Side-chain changes in a minibinder against an anti-sigma factor antagonist

The target is an anti-sigma factor antagonist from Eubacteriales, or possibly one domain of it.

Target sequence: MEVMFRSSGNVLITLLRGDIDHHTASALRHTIDQSMKEFGCSDLVMDFSGVGFMDSAGIGVVLGRYKKMVKSGGRICISGCSPHVARLLEMAGVFSLVQQADTQRQAELMLQSAPQMTGEV

Starting sequence of the 93-residue binder: QLFDVEVGGATITDEGIRLNPARLNEKQRALMAAYQFIQKYPKISKISLIESPESFLEEVAKRNKELYELLKKNPDVIEEFLEKLKEALKKKQ

Predicted starting complex, target first:
């Protein structure tokens, strides 16, 4: 399991590579939370294009980040899901809460171009 | 890709920092934090680093005491990163 982090304005871009399961989920969520703090970002992109396998622990990572974003007034967008990952997230109701994009760049643009409720000043 | 610096088990590039979450440690957290500071203050980071790693650390201390302390706790990995980055920036000029 690897992650790549970069910032684009207030948006933390995370590229996920490998499997997300109960063995990797705790370290992944901690690393994302730490990176949000270190980069000073309010919004999050989780790009799944490198994720081959995901179980219900991966749903927990996404929903946990959603809850954190709601508390901070930020937004989250998911990108690059395979058909199988997308079905799992949809079955869990994730896309009723979290925005979806086809690509990491589209997700980045959505969070930069959408009206903001916080963080303007 | 303009540069690719490997240090402390992380890869730092002009497009991001790549690491393994299962092996995240204080040294990698320090590298991630230093990288973020450079992205937040690119001009002052470049100017101060070209002068010296010590000058860069002084600019960090002025703006973020907690970050400065984290970097100071990890001197070997941060020194290696800053020296490699300084050399990469000189080649780019």
């Amino acid at each position: 399991m690897e992650v790549m982090f970069r910032s684009s304005g207030n948006v933390l871009i995370t590229l996920l590579r490998g499997d997300i399961d109960h063995h990797t989920a705790s370290a992944l969520r901690h690393t994302i939370d730490q990176s949000m703090k270190e980069f000073g970002c309010s919004d999050l992109v989780m790009d799944f294009s490198g994720v081959g396998f995901m179980d219900s622990a991966g749903i927990g990572v996404v929903l946990g980040r959603y809850k954190k974003m709601v508390k901070s007034g930020g937004r989250i967008c998911i990108s690059g899901c395979s058909p199988h990952v997308a079905r799992l997230l949809e079955m869990a109701g994730v896309f009723s809460l979290v925005q979806q994009a086809d690509t990491q760049r589209q997700a980045e643009l959505m969070l930069q171009s959408a009206p903001q409720m916080t963080g303007e000043v | 890709q303009l540069f690719d610096v490997e240090v402390g088990g992380a890869t730092i590039t002009d497009e991001g920092i790549r690491l393994n979450p299962a092996r995240l440690n204080e040294k990698q957290r320090a590298l991630m934090a230093a990288y973020q500071f450079i992205q937040k203050y690119p001009k002052i980071s470049k100017i101060s680093l070209i002068e010296s790693p010590e000058s860069f650390l002084e600019e960090v201390a002025k703006r973020n005491k907690e970050l400065y302390e984290l970097l100071k706790k990890n001197p070997d990995v941060i020194e290696e990163f800053l020296e490699k980055l300084k050399e990469a920036l000189k080649k780019k000029q």

All structures and outcomes described here come from computational prediction rather than from measurement.

The first candidate carries I17L, and once this mutation is introduced, the predicted interaction with the target weakens. I17 lies in the binder's third strand, where it forms a backbone hydrogen bond with target F5 and rests against its ring. With leucine, no reliable binding arrangement emerges. Isoleucine branches close to the backbone and favors strands, which may help hold this pairing in place. The starting sequence remains the working design.

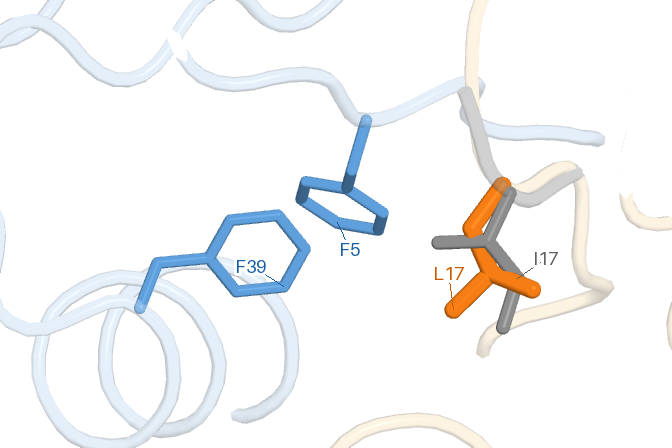
I17L beside target F5 and F39, with the old side chain in gray, the new one in orange and target residues in blue. Each close-up shows one of several predicted models, with close polar atoms joined by dashes; some don't hold up in repeat predictions, and the text doesn't count them.

Once Y35R is made, the binder is expected to grip the target more loosely than the working design does. Y35, in the binder's first helix, lies against target F39, whereas the arginine candidate cannot be placed on the target with confidence. A flexible, charged chain is probably a poor substitute for a ring beside this aromatic residue. Tyrosine stays.

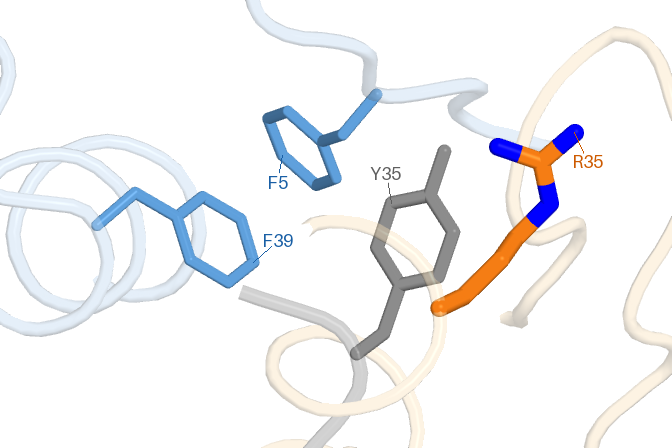
Y35R with target F5 and F39.

The next candidate combines V7I and L19V, and their predicted effect is to strengthen binding. Position 7, in the binder's first strand, makes no lasting target contact with either side chain. In the third strand, V19 keeps the backbone hydrogen bond to target V3 and the contact with target F5, but gives up leucine's packing against V3. Elsewhere, binder Q39 gains a hydrogen bond to the backbone of target S7, and binder R18 comes near the like-charged target R17. Valine's preference for strands may help, although neither mutation can be credited alone. Both enter the working design.

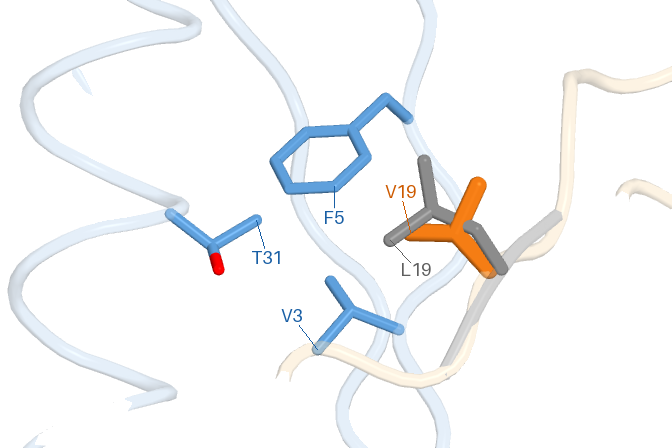
L19V with target V3, F5 and T31.

With A33V, the computed affinity rises. Alanine at this position in the first helix has no steady contact with the target, but valine reaches target F39, plausibly covering more of its hydrophobic ring. Binder K40 also gains a hydrogen bond to the F39 backbone, while binder P21 loses contact with target E2. V33 is carried forward.

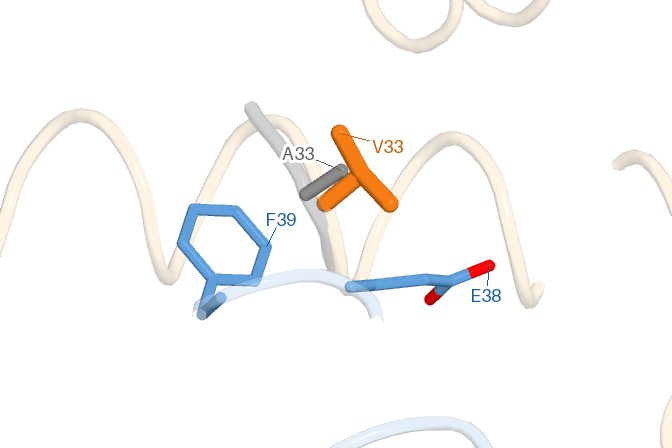
A33V with target E38 and F39.

E79M is predicted neither to help nor to hurt binding. It removes a charge from the binder's fifth helix, where neither side chain engages the target, and the working design keeps glutamate.

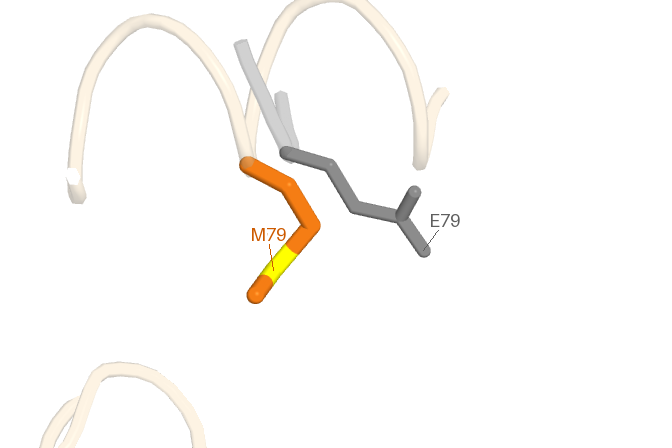
E79M, with no target residue close enough to draw.

Once M32R is introduced, the modelled interaction weakens. M32, in the first helix, rests against target F5. Arginine preserves that contact, meets target S35, hydrogen-bonds to target Q34 and S35, and forms a salt bridge with target E38. Binder Q36 also gains a hydrogen bond to target S35. These additions do not explain the loss, though in these surroundings they may fail to repay the cost of burying a bulky, charged group. The mutation is set aside.

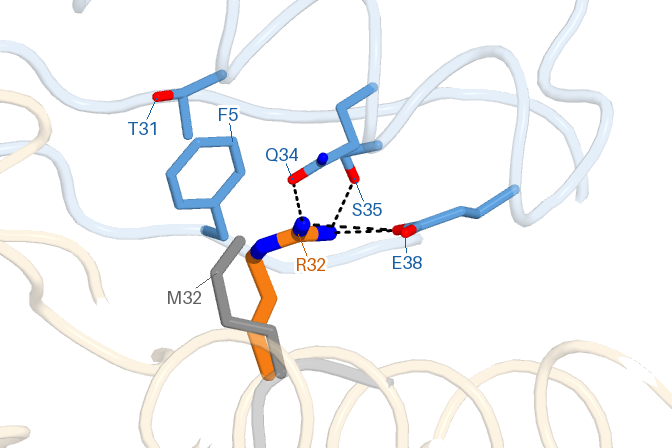
M32R with target F5, T31, Q34, S35 and E38.

Once R29L and Q36T are made together, the binder is expected to hold the target far more loosely. Both lie in the first helix, where R29 touches target Q34 and forms a salt bridge with target E38, and Q36 lies against target F39. The candidate has no dependable bound structure. Leucine cannot replace the charge pair, and threonine is a poor helix former, so either or both could be responsible. Neither is kept.

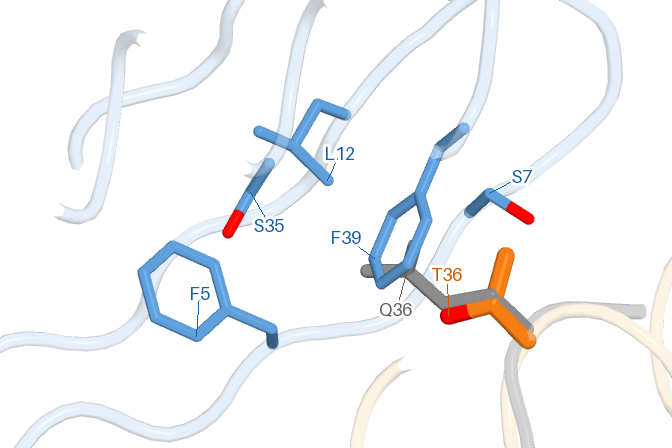
Q36T with target F5, S7, L12, S35 and F39.

E6N leaves predicted binding essentially as it is. This position in the binder's first strand has no persistent target contact before or after the charge is removed, and E6 is retained.

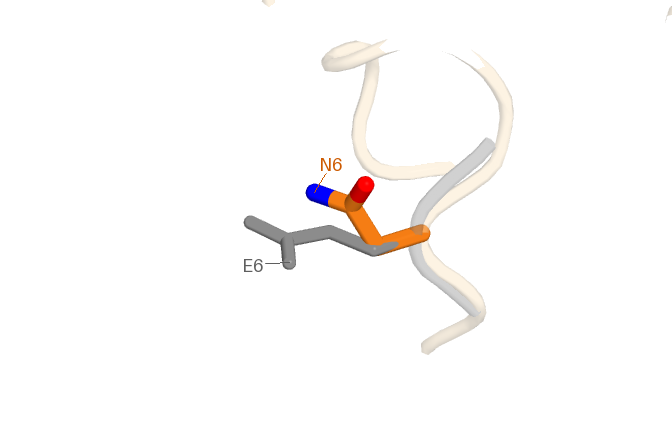
E6N, with no target residue close enough to draw.

With Q36G, the predicted affinity rises. Glutamine lies against target F39, while glycine only grazes target S7 and F39. Its neighbors rearrange: binder Y35 gains contact with F39, binder V33 shifts from F39 to target E38, and binder K40 moves its hydrogen bond from the backbone of F39 to that of target G40. Glycine usually destabilizes a helix, but here removing the side chain may let the helix settle better against the target. G36 joins the working design.

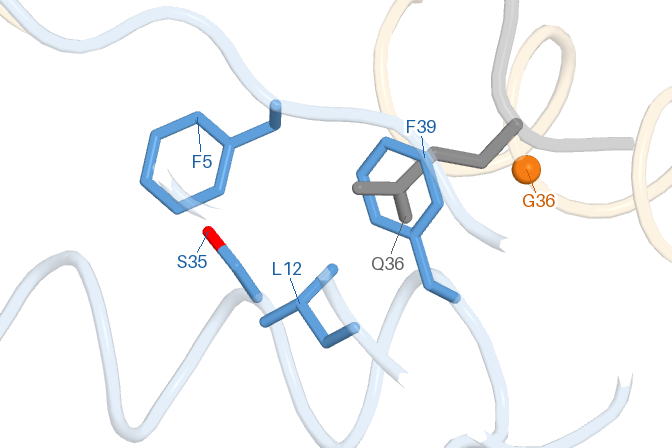
Q36G with target F5, L12, S35 and F39.

Evaluation of M32I indicates that it hurts predicted binding. Methionine now touches both target F5 and F39, whereas isoleucine retains only F39. The shorter, branched chain seems unable to span the two rings, and it is not adopted.

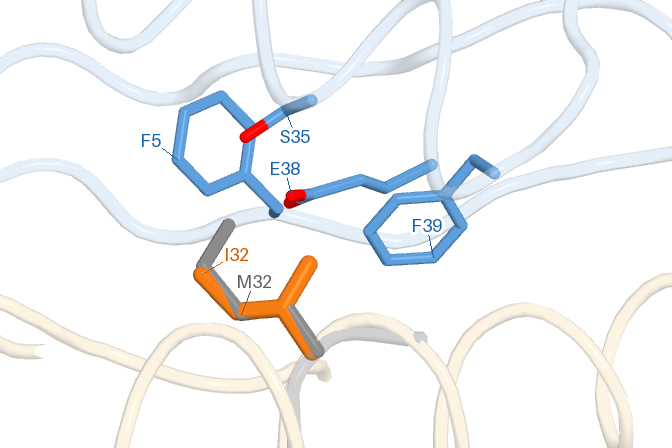
M32I with target F5, S35, E38 and F39.

Once Q39H is introduced, the computed interaction weakens. Binder Q39, in the first helix, lies against target R6 and hydrogen-bonds to the backbone of target S7. Histidine loses both interactions and merely brushes S7, presumably because its rigid ring cannot put a hydrogen-bonding group where the flexible amide does. Glutamine stays.

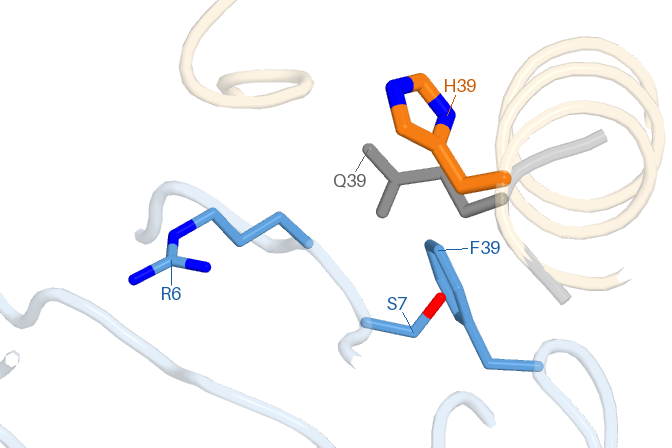
Q39H with target R6, S7 and F39.

Once R18K is made, the binder is predicted to grip about as tightly as the working design. Both side chains extend from the third strand over target E2 and M4. Lysine loses the salt bridge to E2 but also avoids the close approach to positively charged target R17, and these effects may cancel. Binder Q39 also loses contact with target R6. R18 is retained.

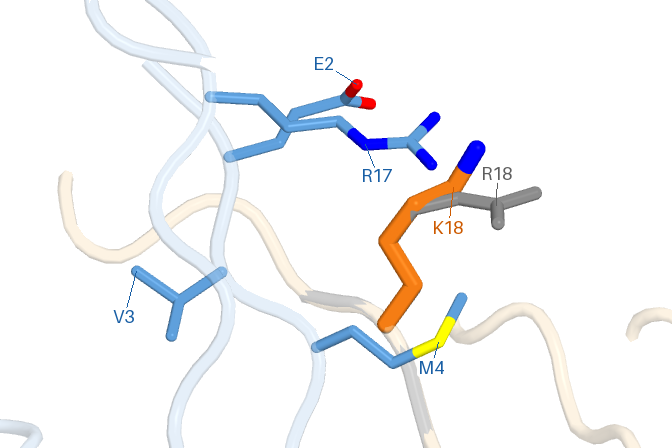
R18K with target E2, V3, M4 and R17.

M32R is now made on the working design containing G36, and its predicted effect is to strengthen binding. Arginine keeps methionine's contacts with target F5 and F39, adds hydrogen bonds to target T31, Q34 and S35, and forms a salt bridge with target E38. Binder L24 loses its packing against T31, and binder R29 its packing against E38. The earlier M32R candidate differs only in having Q36, and its arginine engages neither F39 nor T31. Glycine, one helical turn away, probably makes room for the arginine to lay its hydrocarbon stem along the rings while its tip finds polar partners. R32 is carried forward.

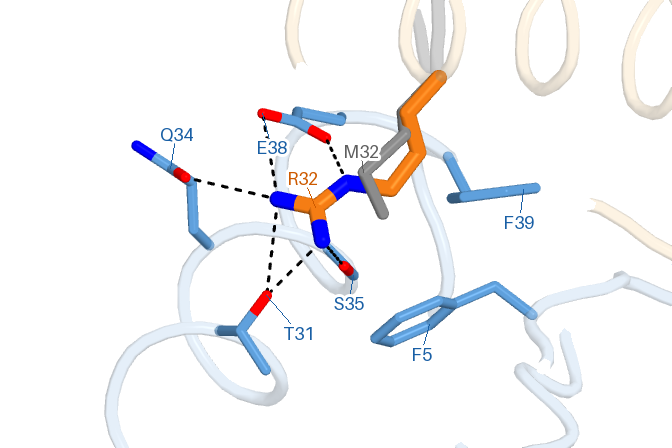
M32R with target F5, T31, Q34, S35, E38 and F39.

With K92N, the modelled affinity stays about where it was. Neither residue, near the end of the binder's fifth helix, has a lasting contact with the target. The working design is unchanged.

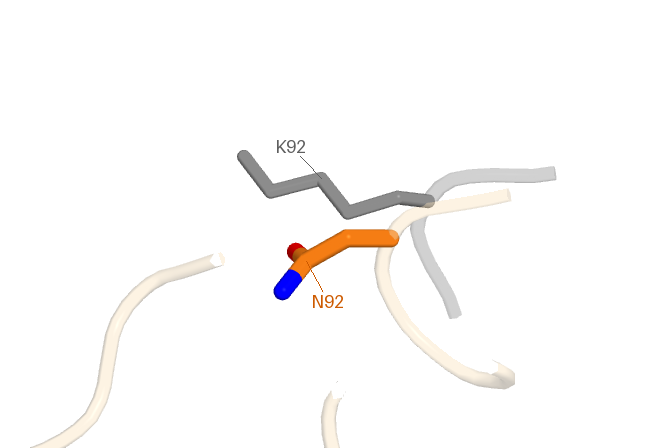
K92N, with no target residue close enough to draw.

L24V is computed to hurt binding. At this binder loop position, leucine and valine alike only skim target T31 and Q34, so the direct contacts do not explain the result. Binder R32 loses contact with target F39, while it and binder R29 pack against target E38, and binder P21 reaches target M1. Leucine may therefore matter indirectly, by positioning the neighboring helix, and it is kept.

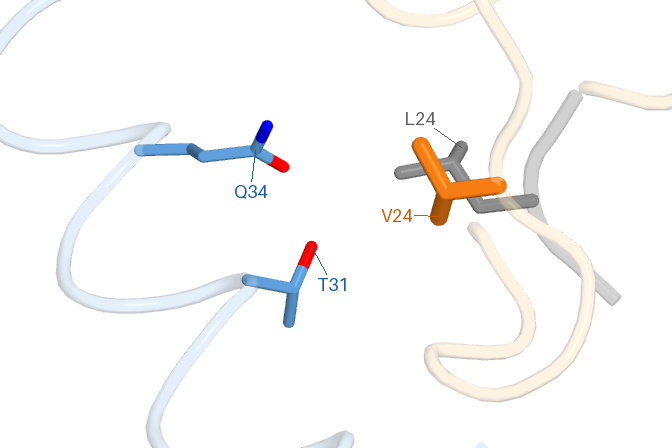
L24V with target T31 and Q34.

Once K46R is introduced, the predicted interaction weakens. The mutation preserves the charge in the binder's second helix, and neither side chain steadily touches the target, so the contacts offer no explanation. Lysine stays.

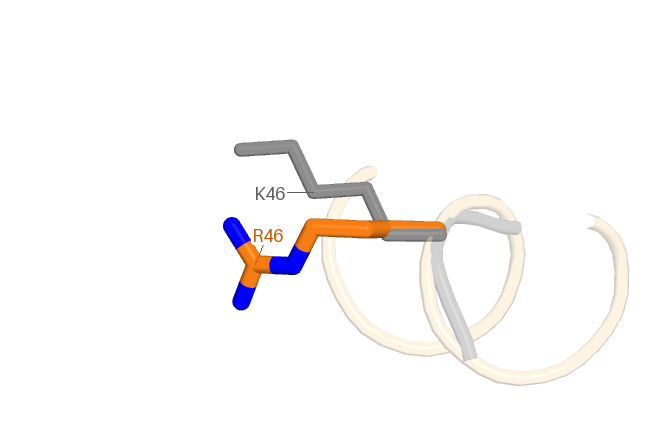
K46R, with no target residue close enough to draw.

The best design overall thus carries V7I, L19V, M32R, A33V and Q36G. Its interface is modelled with confidence, and its predicted binding is far better than that of the starting design.

Final sequence: QLFDVEIGGATITDEGIRVNPARLNEKQRALRVAYGFIQKYPKISKISLIESPESFLEEVAKRNKELYELLKKNPDVIEEFLEKLKEALKKKQ

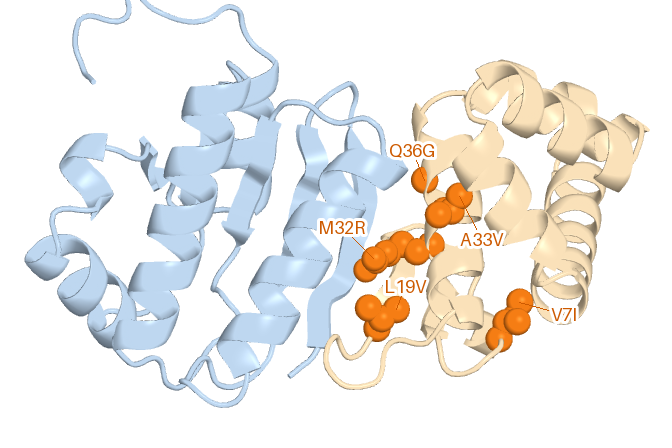
The final complex, with the target in pale blue, the binder in pale orange and side chains that differ from the start as orange spheres.

Against this target, the predictions favor a binder strand that pairs with the backbone of target V3 and F5, with branched hydrophobic residues at binder positions 17 and 19 covering F5. Between them, arginine or lysine at 18 lies over target E2 and M4, and binder P21 sits against target E2, V3, A27 and T31.

Along the binder's first helix, they favor an aromatic Y35 against target F39, valine at 33, glycine at 36, and Q39 and K40 hydrogen-bonding to the backbone of target S7 and G40. Position 32 needs a long side chain that reaches both target F5 and F39. Arginine does best there once G36 is present, engaging target T31, Q34 and S35 and sharing target E38 with binder R29.

The predictions disfavor leucine at binder position 17, valine at 24, isoleucine at 32, arginine at 35 or 46, histidine at 39, R32 alongside Q36, and the combination of L29 and T36. The mutations tried at positions 6, 79 and 92, away from the interface, make little predicted difference.